The starting design is a 90-residue minibinder that rests two helices against a Zn-dependent hydrolase from Bacillota, possibly just one domain of that enzyme.

Target: MIVVVSINMKEFKIAAGPDIISRGFVYMRESGDLISEAQVLISKHLEKVLERKTNQWSEIKNEITETLAPFLYERTKRRPMILPIIMEI

Starting binder: SKAKAELAQELANGMLEVEDLAAELGIEPETAKDTPNTYVDKAEKVLNRFPVGGISAAAEAKEKKLISEELKKLINELKEEIKRIAKAQQ

The predicted pose of the binder on its target:
Amino acid sequence: MIVVVSINMKEFKIAAGPDIISRGFVYMRESGDLISEAQVLISKHLEKVLERKTNQWSEIKNEITETLAPFLYERTKRRPMILPIIMEI
Amino acid sequence: SKAKAELAQELANGMLEVEDLAAELGIEPETAKDTPNTYVDKAEKVLNRFPVGGISAAAEAKEKKLISEELKKLINELKEEIKRIAKAQQ
Repeated sequence: MIVVVSINMKEFKIAAGPDIISRGFVYMRESGDLISEAQVLISKHLEKVLERKTNQWSEIKNEITETLAPFLYERTKRRPMILPIIMEI
Repeated sequence: SKAKAELAQELANGMLEVEDLAAELGIEPETAKDTPNTYVDKAEKVLNRFPVGGISAAAEAKEKKLISEELKKLINELKEEIKRIAKAQQ
């Protein structure tokens, strides 16, 4: 499961995404509500991390993983590989 | 920039191919997770070499090509590493 998020590092804001891309775990078409809920949850947690004005990309990527993994397990009983990718804007 | 977004999509598509390969070879996500993360971190750095500020159209096209080639190389290296992991488990 790939998570792409665009971050403006000057303003410490999410510029786009998170975009959740997966083929082998969850069919995107059939799981639209699950993905939408995950995107909102990730955005909410990332906004809190970015309020700290961190330049530590590992902190941002860890927050994505630590937020998304329990959420997916509670809803699907699966623990997919989560690969966060930051695109700097 | 549109070019940077296209590179990010290329990387994401390449990582989907890696997931497909790992599934085909029967590798559990937990078994392989450190290896994909290492390659994704490298690819993320390559992707983010693309300039944040505007550059000329000629410079943009040149940089996009160079970064795309590096991303493809990293994705192919990761695919080969996934195959080695699968072989070692046999």

On the binder's first helix, K4 meets target M87 and the E88 backbone, L11, M15 and L16 cover target I85, I2 and I21, and D20 pairs with target R23. On the second, P29, P36 and V40 follow the target strand through M81, L83 and I85. Binder D41 and E44 form salt bridges with target K61, while E44 and N48 lie against target W57 and hydrogen-bond to the strand's backbone.

All structures and binding effects here are model predictions, not experimental findings. Mutations always refer to the binder, and each variant is compared with the parent sequence, the best design up to that point.

The M15->L + D20->E variant is predicted to bind more tightly than the starting design, and becomes the parent sequence. L15 keeps methionine's contact with target I2 and adds I85, plausibly fitting better between these greasy side chains. E20 stays against target R23, though without the salt bridge in this model. Either mutation could be responsible.

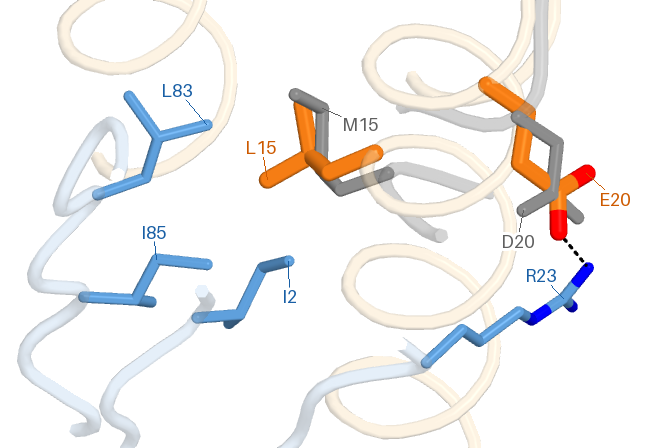
M15->L + D20->E near target I2, R23, L83 and I85, with old side chains gray, new ones orange and target residues blue. Throughout, dashed lines are the polar contacts of just the one model drawn; the description keeps to bonds found in a majority of the models.

A12->K + N48->F is predicted to be equivalent to the parent sequence, which stays. K12 reaches target V4 and I21, where alanine offered little. F48 still lies against target W57 but cannot make asparagine's hydrogen bonds to the I86 and E88 backbone, and binder K4 and L11 lose their contacts. Gains and losses may cancel.

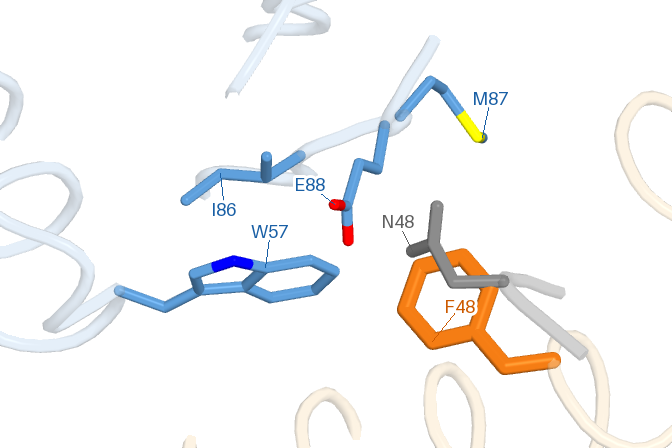
N48->F beside target W57, I86, M87 and E88.

Computed against the parent sequence, E44->L + N48->I is negative for binding. L44 touches target W57 and I85 but gives up the K61 salt bridge and the I86 backbone hydrogen bond, while I48 makes no stable contact. A strand edge offers polar backbone groups, and these hydrocarbon side chains probably leave them unsatisfied.

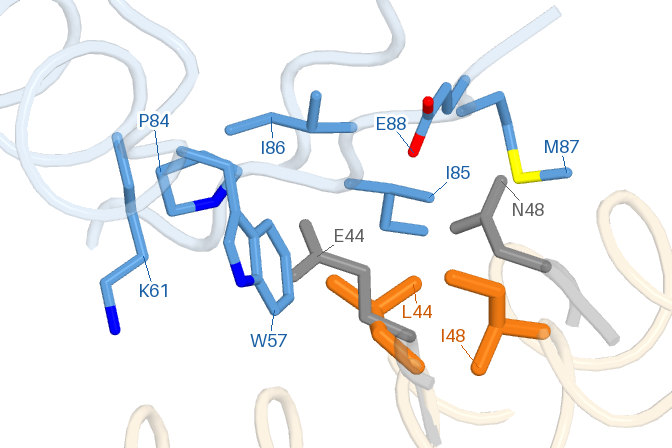
E44->L + N48->I among target W57, K61 and P84 through E88.

With the parent sequence as the baseline, K4->I + P29->M sharply lowers predicted affinity. I4 keeps target M87 but loses the hydrogen bond to the E88 backbone, and M29 touches target M81 as proline did. Binder L15 and E44 also lose some packing. Removing a rigid proline might unsettle the second helix, but the two effects cannot be separated.

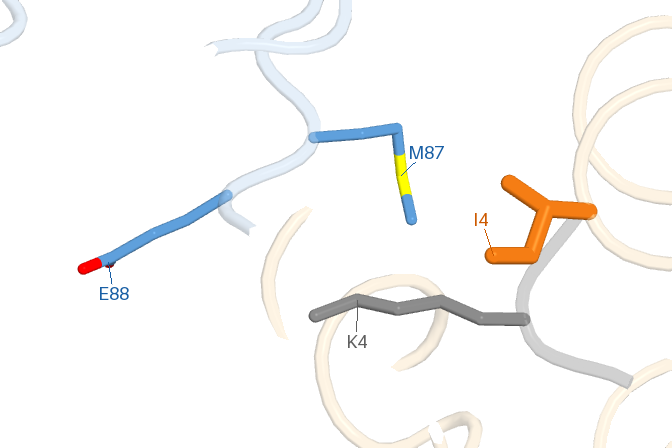
K4->I beside target M87 and E88.

The A5->G + L15->I + L47->V variant is expected to bind far less tightly than the parent sequence. I15 holds target I2 but loses I85, G5 gives up a faint contact with target M87, and V47 settles against that methionine. Glycine and beta-branched residues are relatively poor helix formers, so weakened helices could compound the lost packing.

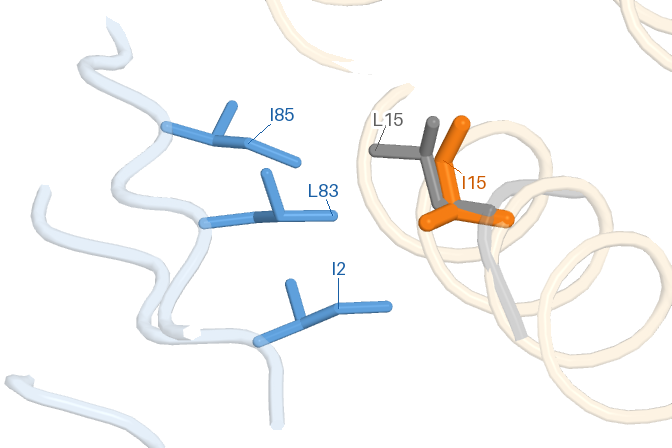
L15->I near target I2, L83 and I85.

K33->Q + F50->M is predicted to bind better and is carried forward. Q33 brushes target M81, I82 and L83, where lysine had no lasting contact, and loop position 50 stays off the target with either residue. A neutral side chain may sit more comfortably by this hydrophobic stretch, but such small contact changes do not really explain the gain.

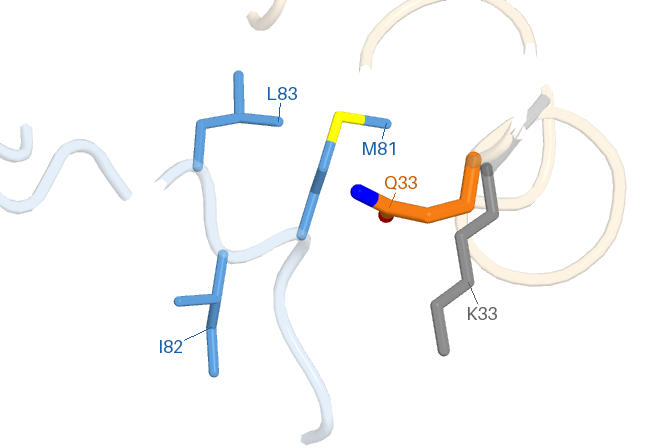
K33->Q near target M81, I82 and L83.

The computed outcome of L11->R + L15->F + E20->M is strongly negative, and the binder shifts position. R11 only grazes target I85, which leucine covered. F15 keeps target L83 and I85 but loses I2, and M20 cannot form the salt bridge that E20 makes with target R23 in the current parent. Charge and extra bulk on the hydrophobic face may together displace the helix.

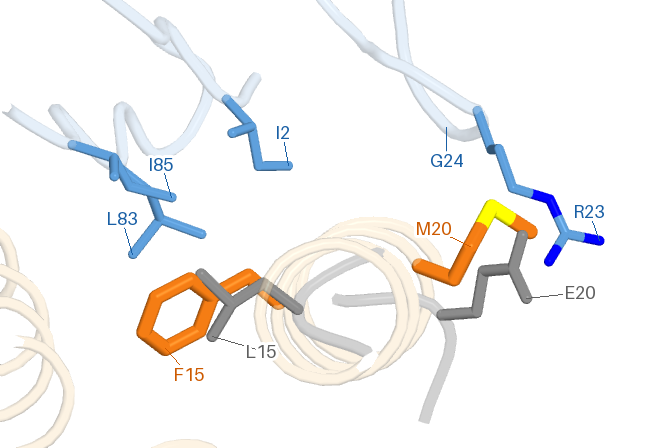
L15->F + E20->M near target I2, R23, L83 and I85.

Relative to the parent sequence, D41->T + E44->Q lowers predicted affinity. T41 hydrogen-bonds to target K61, and Q44 preserves the packing with target W57 and I86 as well as the backbone hydrogen bond. The salt bridges to K61 disappear, however, which suggests that this lysine prefers a negative charge to a merely polar partner.

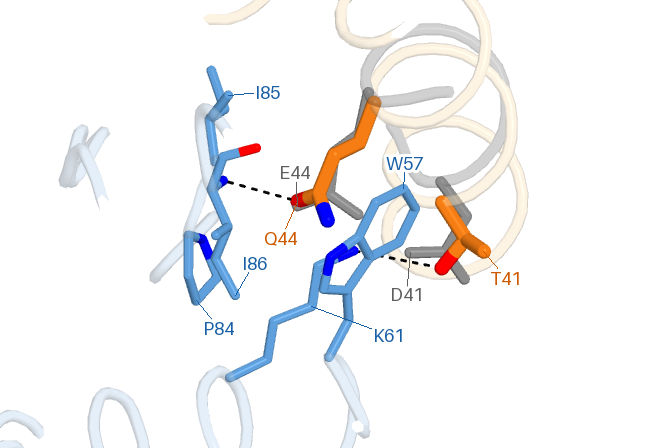
D41->T + E44->Q near target W57, K61 and I86.

The E19->F + E44->L variant is expected to bind much more weakly than the parent sequence. F19 trades a hydrogen bond to the target M1 backbone for broad contact with M1, I2, M81 and L83. L44 again forfeits the polar links to target K61 and I86, and the added hydrophobic surface apparently does not compensate.

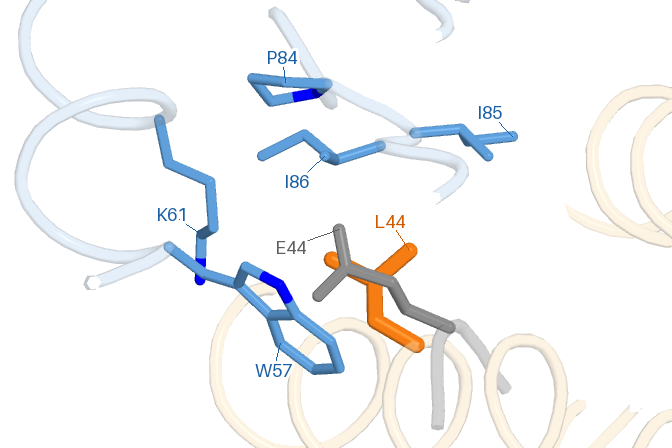
E44->L among target W57, K61, I85 and I86.

A5->E + E19->D + E44->Q is predicted to be far worse. E5, like alanine, only skims target M87, and the shorter D19 keeps the hydrogen bond to target M1 but not the packing. Q44 hydrogen-bonds to target K61 in place of a salt bridge. The lost charge may contribute, though these modest changes leave the size of the drop unexplained.

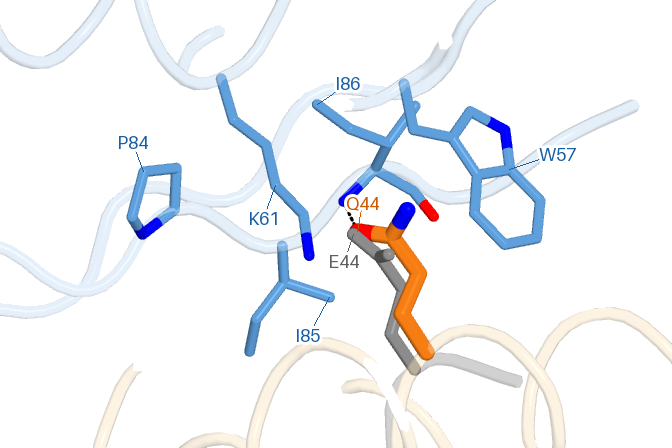
E44->Q among target W57, K61, I85 and I86.

For E19->R + P36->N, the computed effect on binding is negative. R19 loses the hydrogen bond to target M1 and brings a positive charge near target R23, while N36 scarcely reaches target M81, which proline lay against. Binder L16 and E20 also lose packing. Charge repulsion and poorer cover of the methionine are both plausible causes.

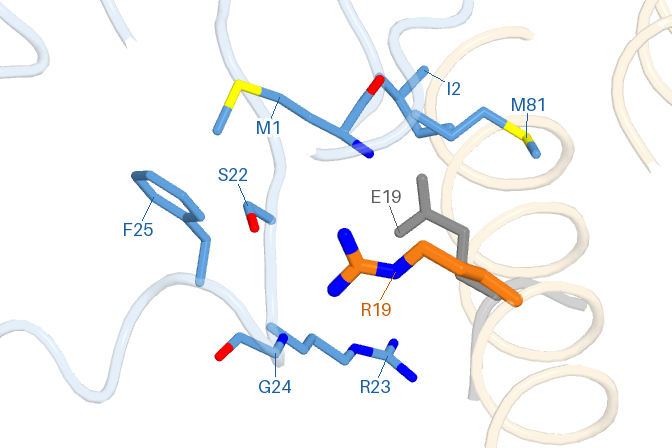
E19->R near target M1, S22 and R23.

Against the parent baseline, K4->H + E44->S greatly reduces predicted affinity. H4 stays with target M87 but drops the hydrogen bond to E88. S44 retains only target W57, seemingly too short to reach either K61 or the I86 backbone. Both helices thus lose polar attachments at the same end of the interface.

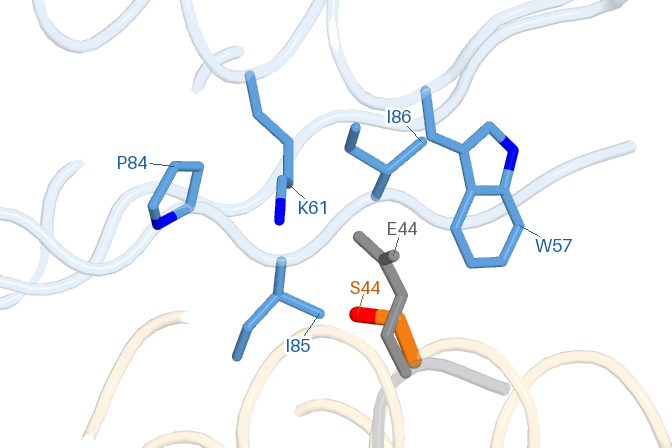
E44->S near target W57, K61 and I86.

The L11->K + E44->D variant is predicted to bind less tightly than the parent sequence, and its pose moves. K11 makes only glancing contact with target I85. D44 keeps the salt bridge to target K61 but, one carbon shorter, misses the I86 backbone. Charge alone may be insufficient at position 44, although the loss of L11 could equally account for the result.

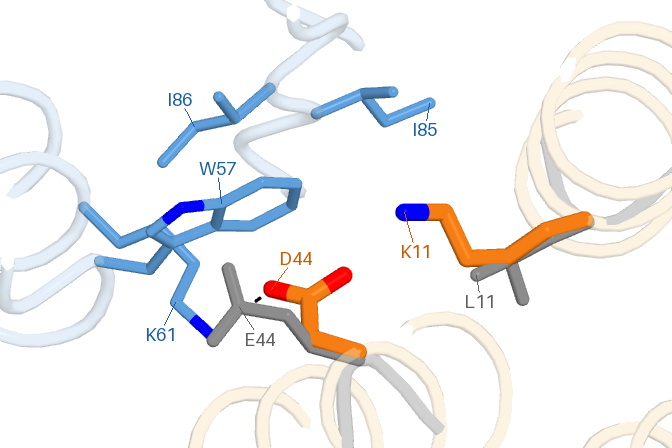
L11->K + E44->D near target W57, K61, I85 and I86, with the old binder overlaid on the new pose.

I27->V + P36->F + K64->F is modelled as a better binder and becomes the parent sequence. F36 spans target M81 and L83, where proline reached only M81, and binder V40 regains target I85, although L15 and E44 shed some packing. Positions 27 and 64 stay clear of the target. The ring covering a hydrophobic patch is the most visible explanation, but no variant isolates it.

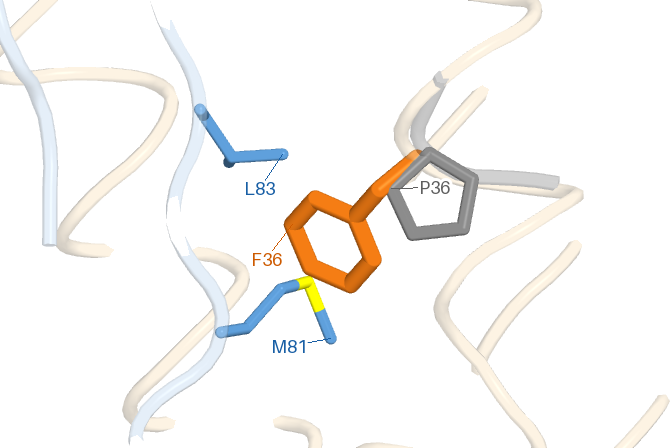
P36->F beside target M81 and L83.

Computed against this new parent sequence, A5->Q + E10->N is flat for binding and is not kept. Q5 is as marginal to target M87 as alanine was, and position 10 has no stable target contact before or after. Both appear peripheral enough to accept these neutral polar residues.

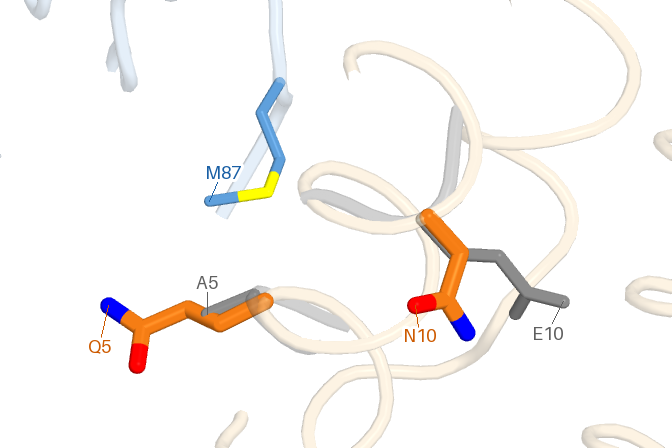
A5->Q + E10->N with target M87.

With the same baseline, A5->S + L11->D lowers predicted affinity. S5 leaves the faint contact with target M87 unchanged, whereas D11 largely withdraws from target I85. A short, charged side chain is a poor match for isoleucine, making position 11 the likelier source of the loss.

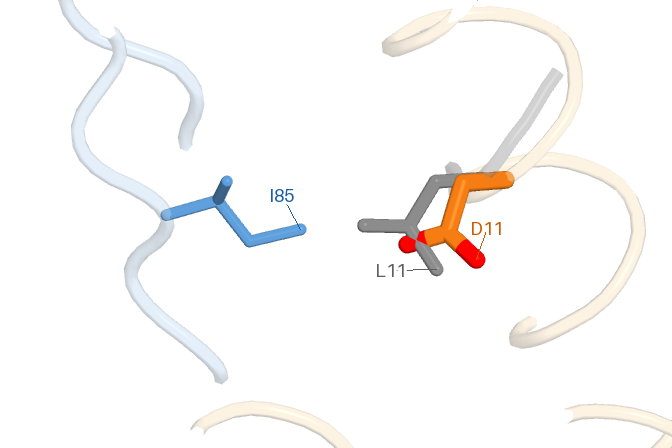
L11->D beside target I85.

The E19->Q + L47->Y variant is expected to bind far less tightly than the parent sequence. Q19 keeps the hydrogen bond to the target M1 backbone and adds contacts with M81 and L83. Y47, replacing a barely engaged leucine, presses against target I85, I86 and M87 and hydrogen-bonds to the I86 backbone. These gains do not explain the outcome, though lost packing by binder V40 and E44 hints that tyrosine crowds its neighbors.

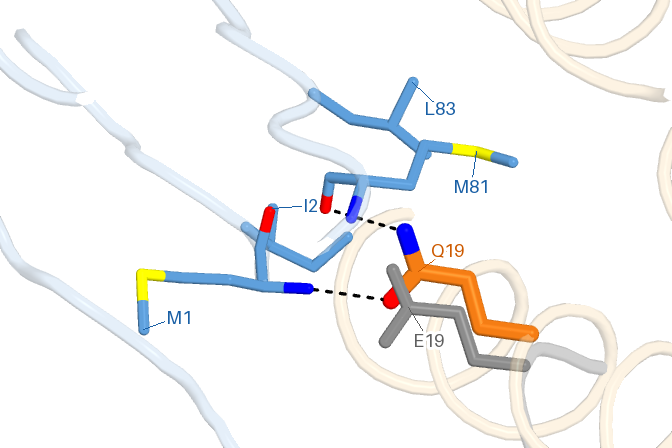
E19->Q near target M1, I2, M81 and L83.

Q9->K + E19->L is predicted to match the parent sequence and is not adopted. K9 loses a slight contact with target I21, and L19 exchanges the hydrogen bond to target M1 for packing against M81 and L83. That hydrogen bond therefore seems replaceable, at least in this combination.

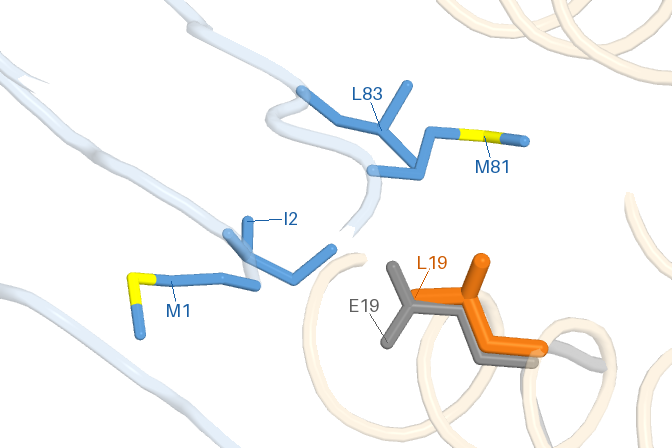
E19->L near target M1, I2, M81 and L83.

The computed outcome of L11->K + Q33->D is strongly negative, and the model cannot place the binder reliably. In the parent sequence, L11 covers target I85 and Q33 now rests against target M81. Putting charges against both hydrophobic residues may be the cause, but there are no trustworthy new contacts to check.

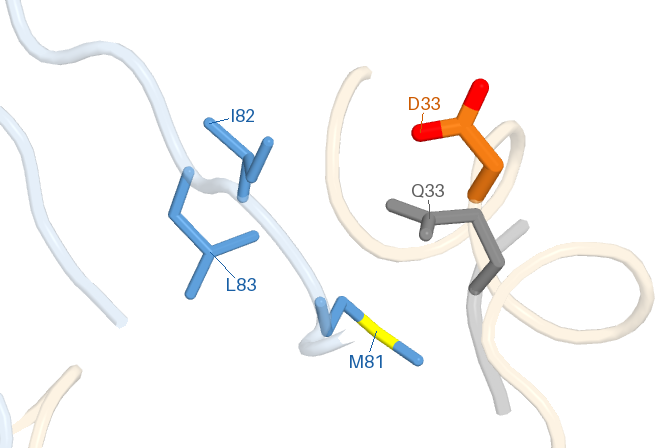
Q33->D near target M81, I82 and L83.

The best design overall carries M15->L + D20->E + I27->V + K33->Q + P36->F + F50->M + K64->F. It is predicted to bind far better than the starting design, with a confidently modelled interface.

Final binder: SKAKAELAQELANGLLEVEELAAELGVEPETAQDTFNTYVDKAEKVLNRMPVGGISAAAEAKEFKLISEELKKLINELKEEIKRIAKAQQ

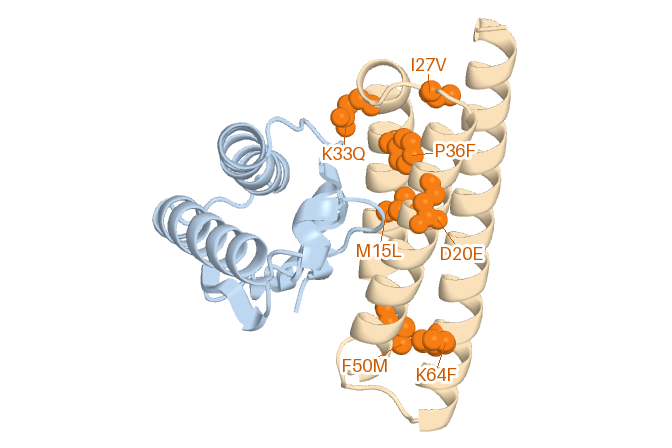
The final complex, with the target pale blue, the binder pale orange and side chains that differ from the start as orange spheres.

The predictions favor a binder that covers the target's hydrophobic strands and meets the polar groups beside them. On the first helix, that means leucines at 11, 15 and 16 over target I85, I2 and I21, with E20 facing target R23. On the second, it means neutral Q33 by target M81, and F36 and V40 across target M81, L83 and I85. Glutamate at 44 combines the charge for target K61 with the reach for the I86 backbone, supported by D41 at the same lysine. K4 and N48 add hydrogen bonds to the strand, though one variant loses these at no net predicted cost.

The predictions argue against replacing E44 or putting a charge at 11, since every such variant does worse. They also disfavor isoleucine or phenylalanine at 15 and tyrosine at 47, while positions 5, 10 and 19 have some latitude. Because mutations always come in combinations, these preferences remain inferences, firmest where a pattern repeats.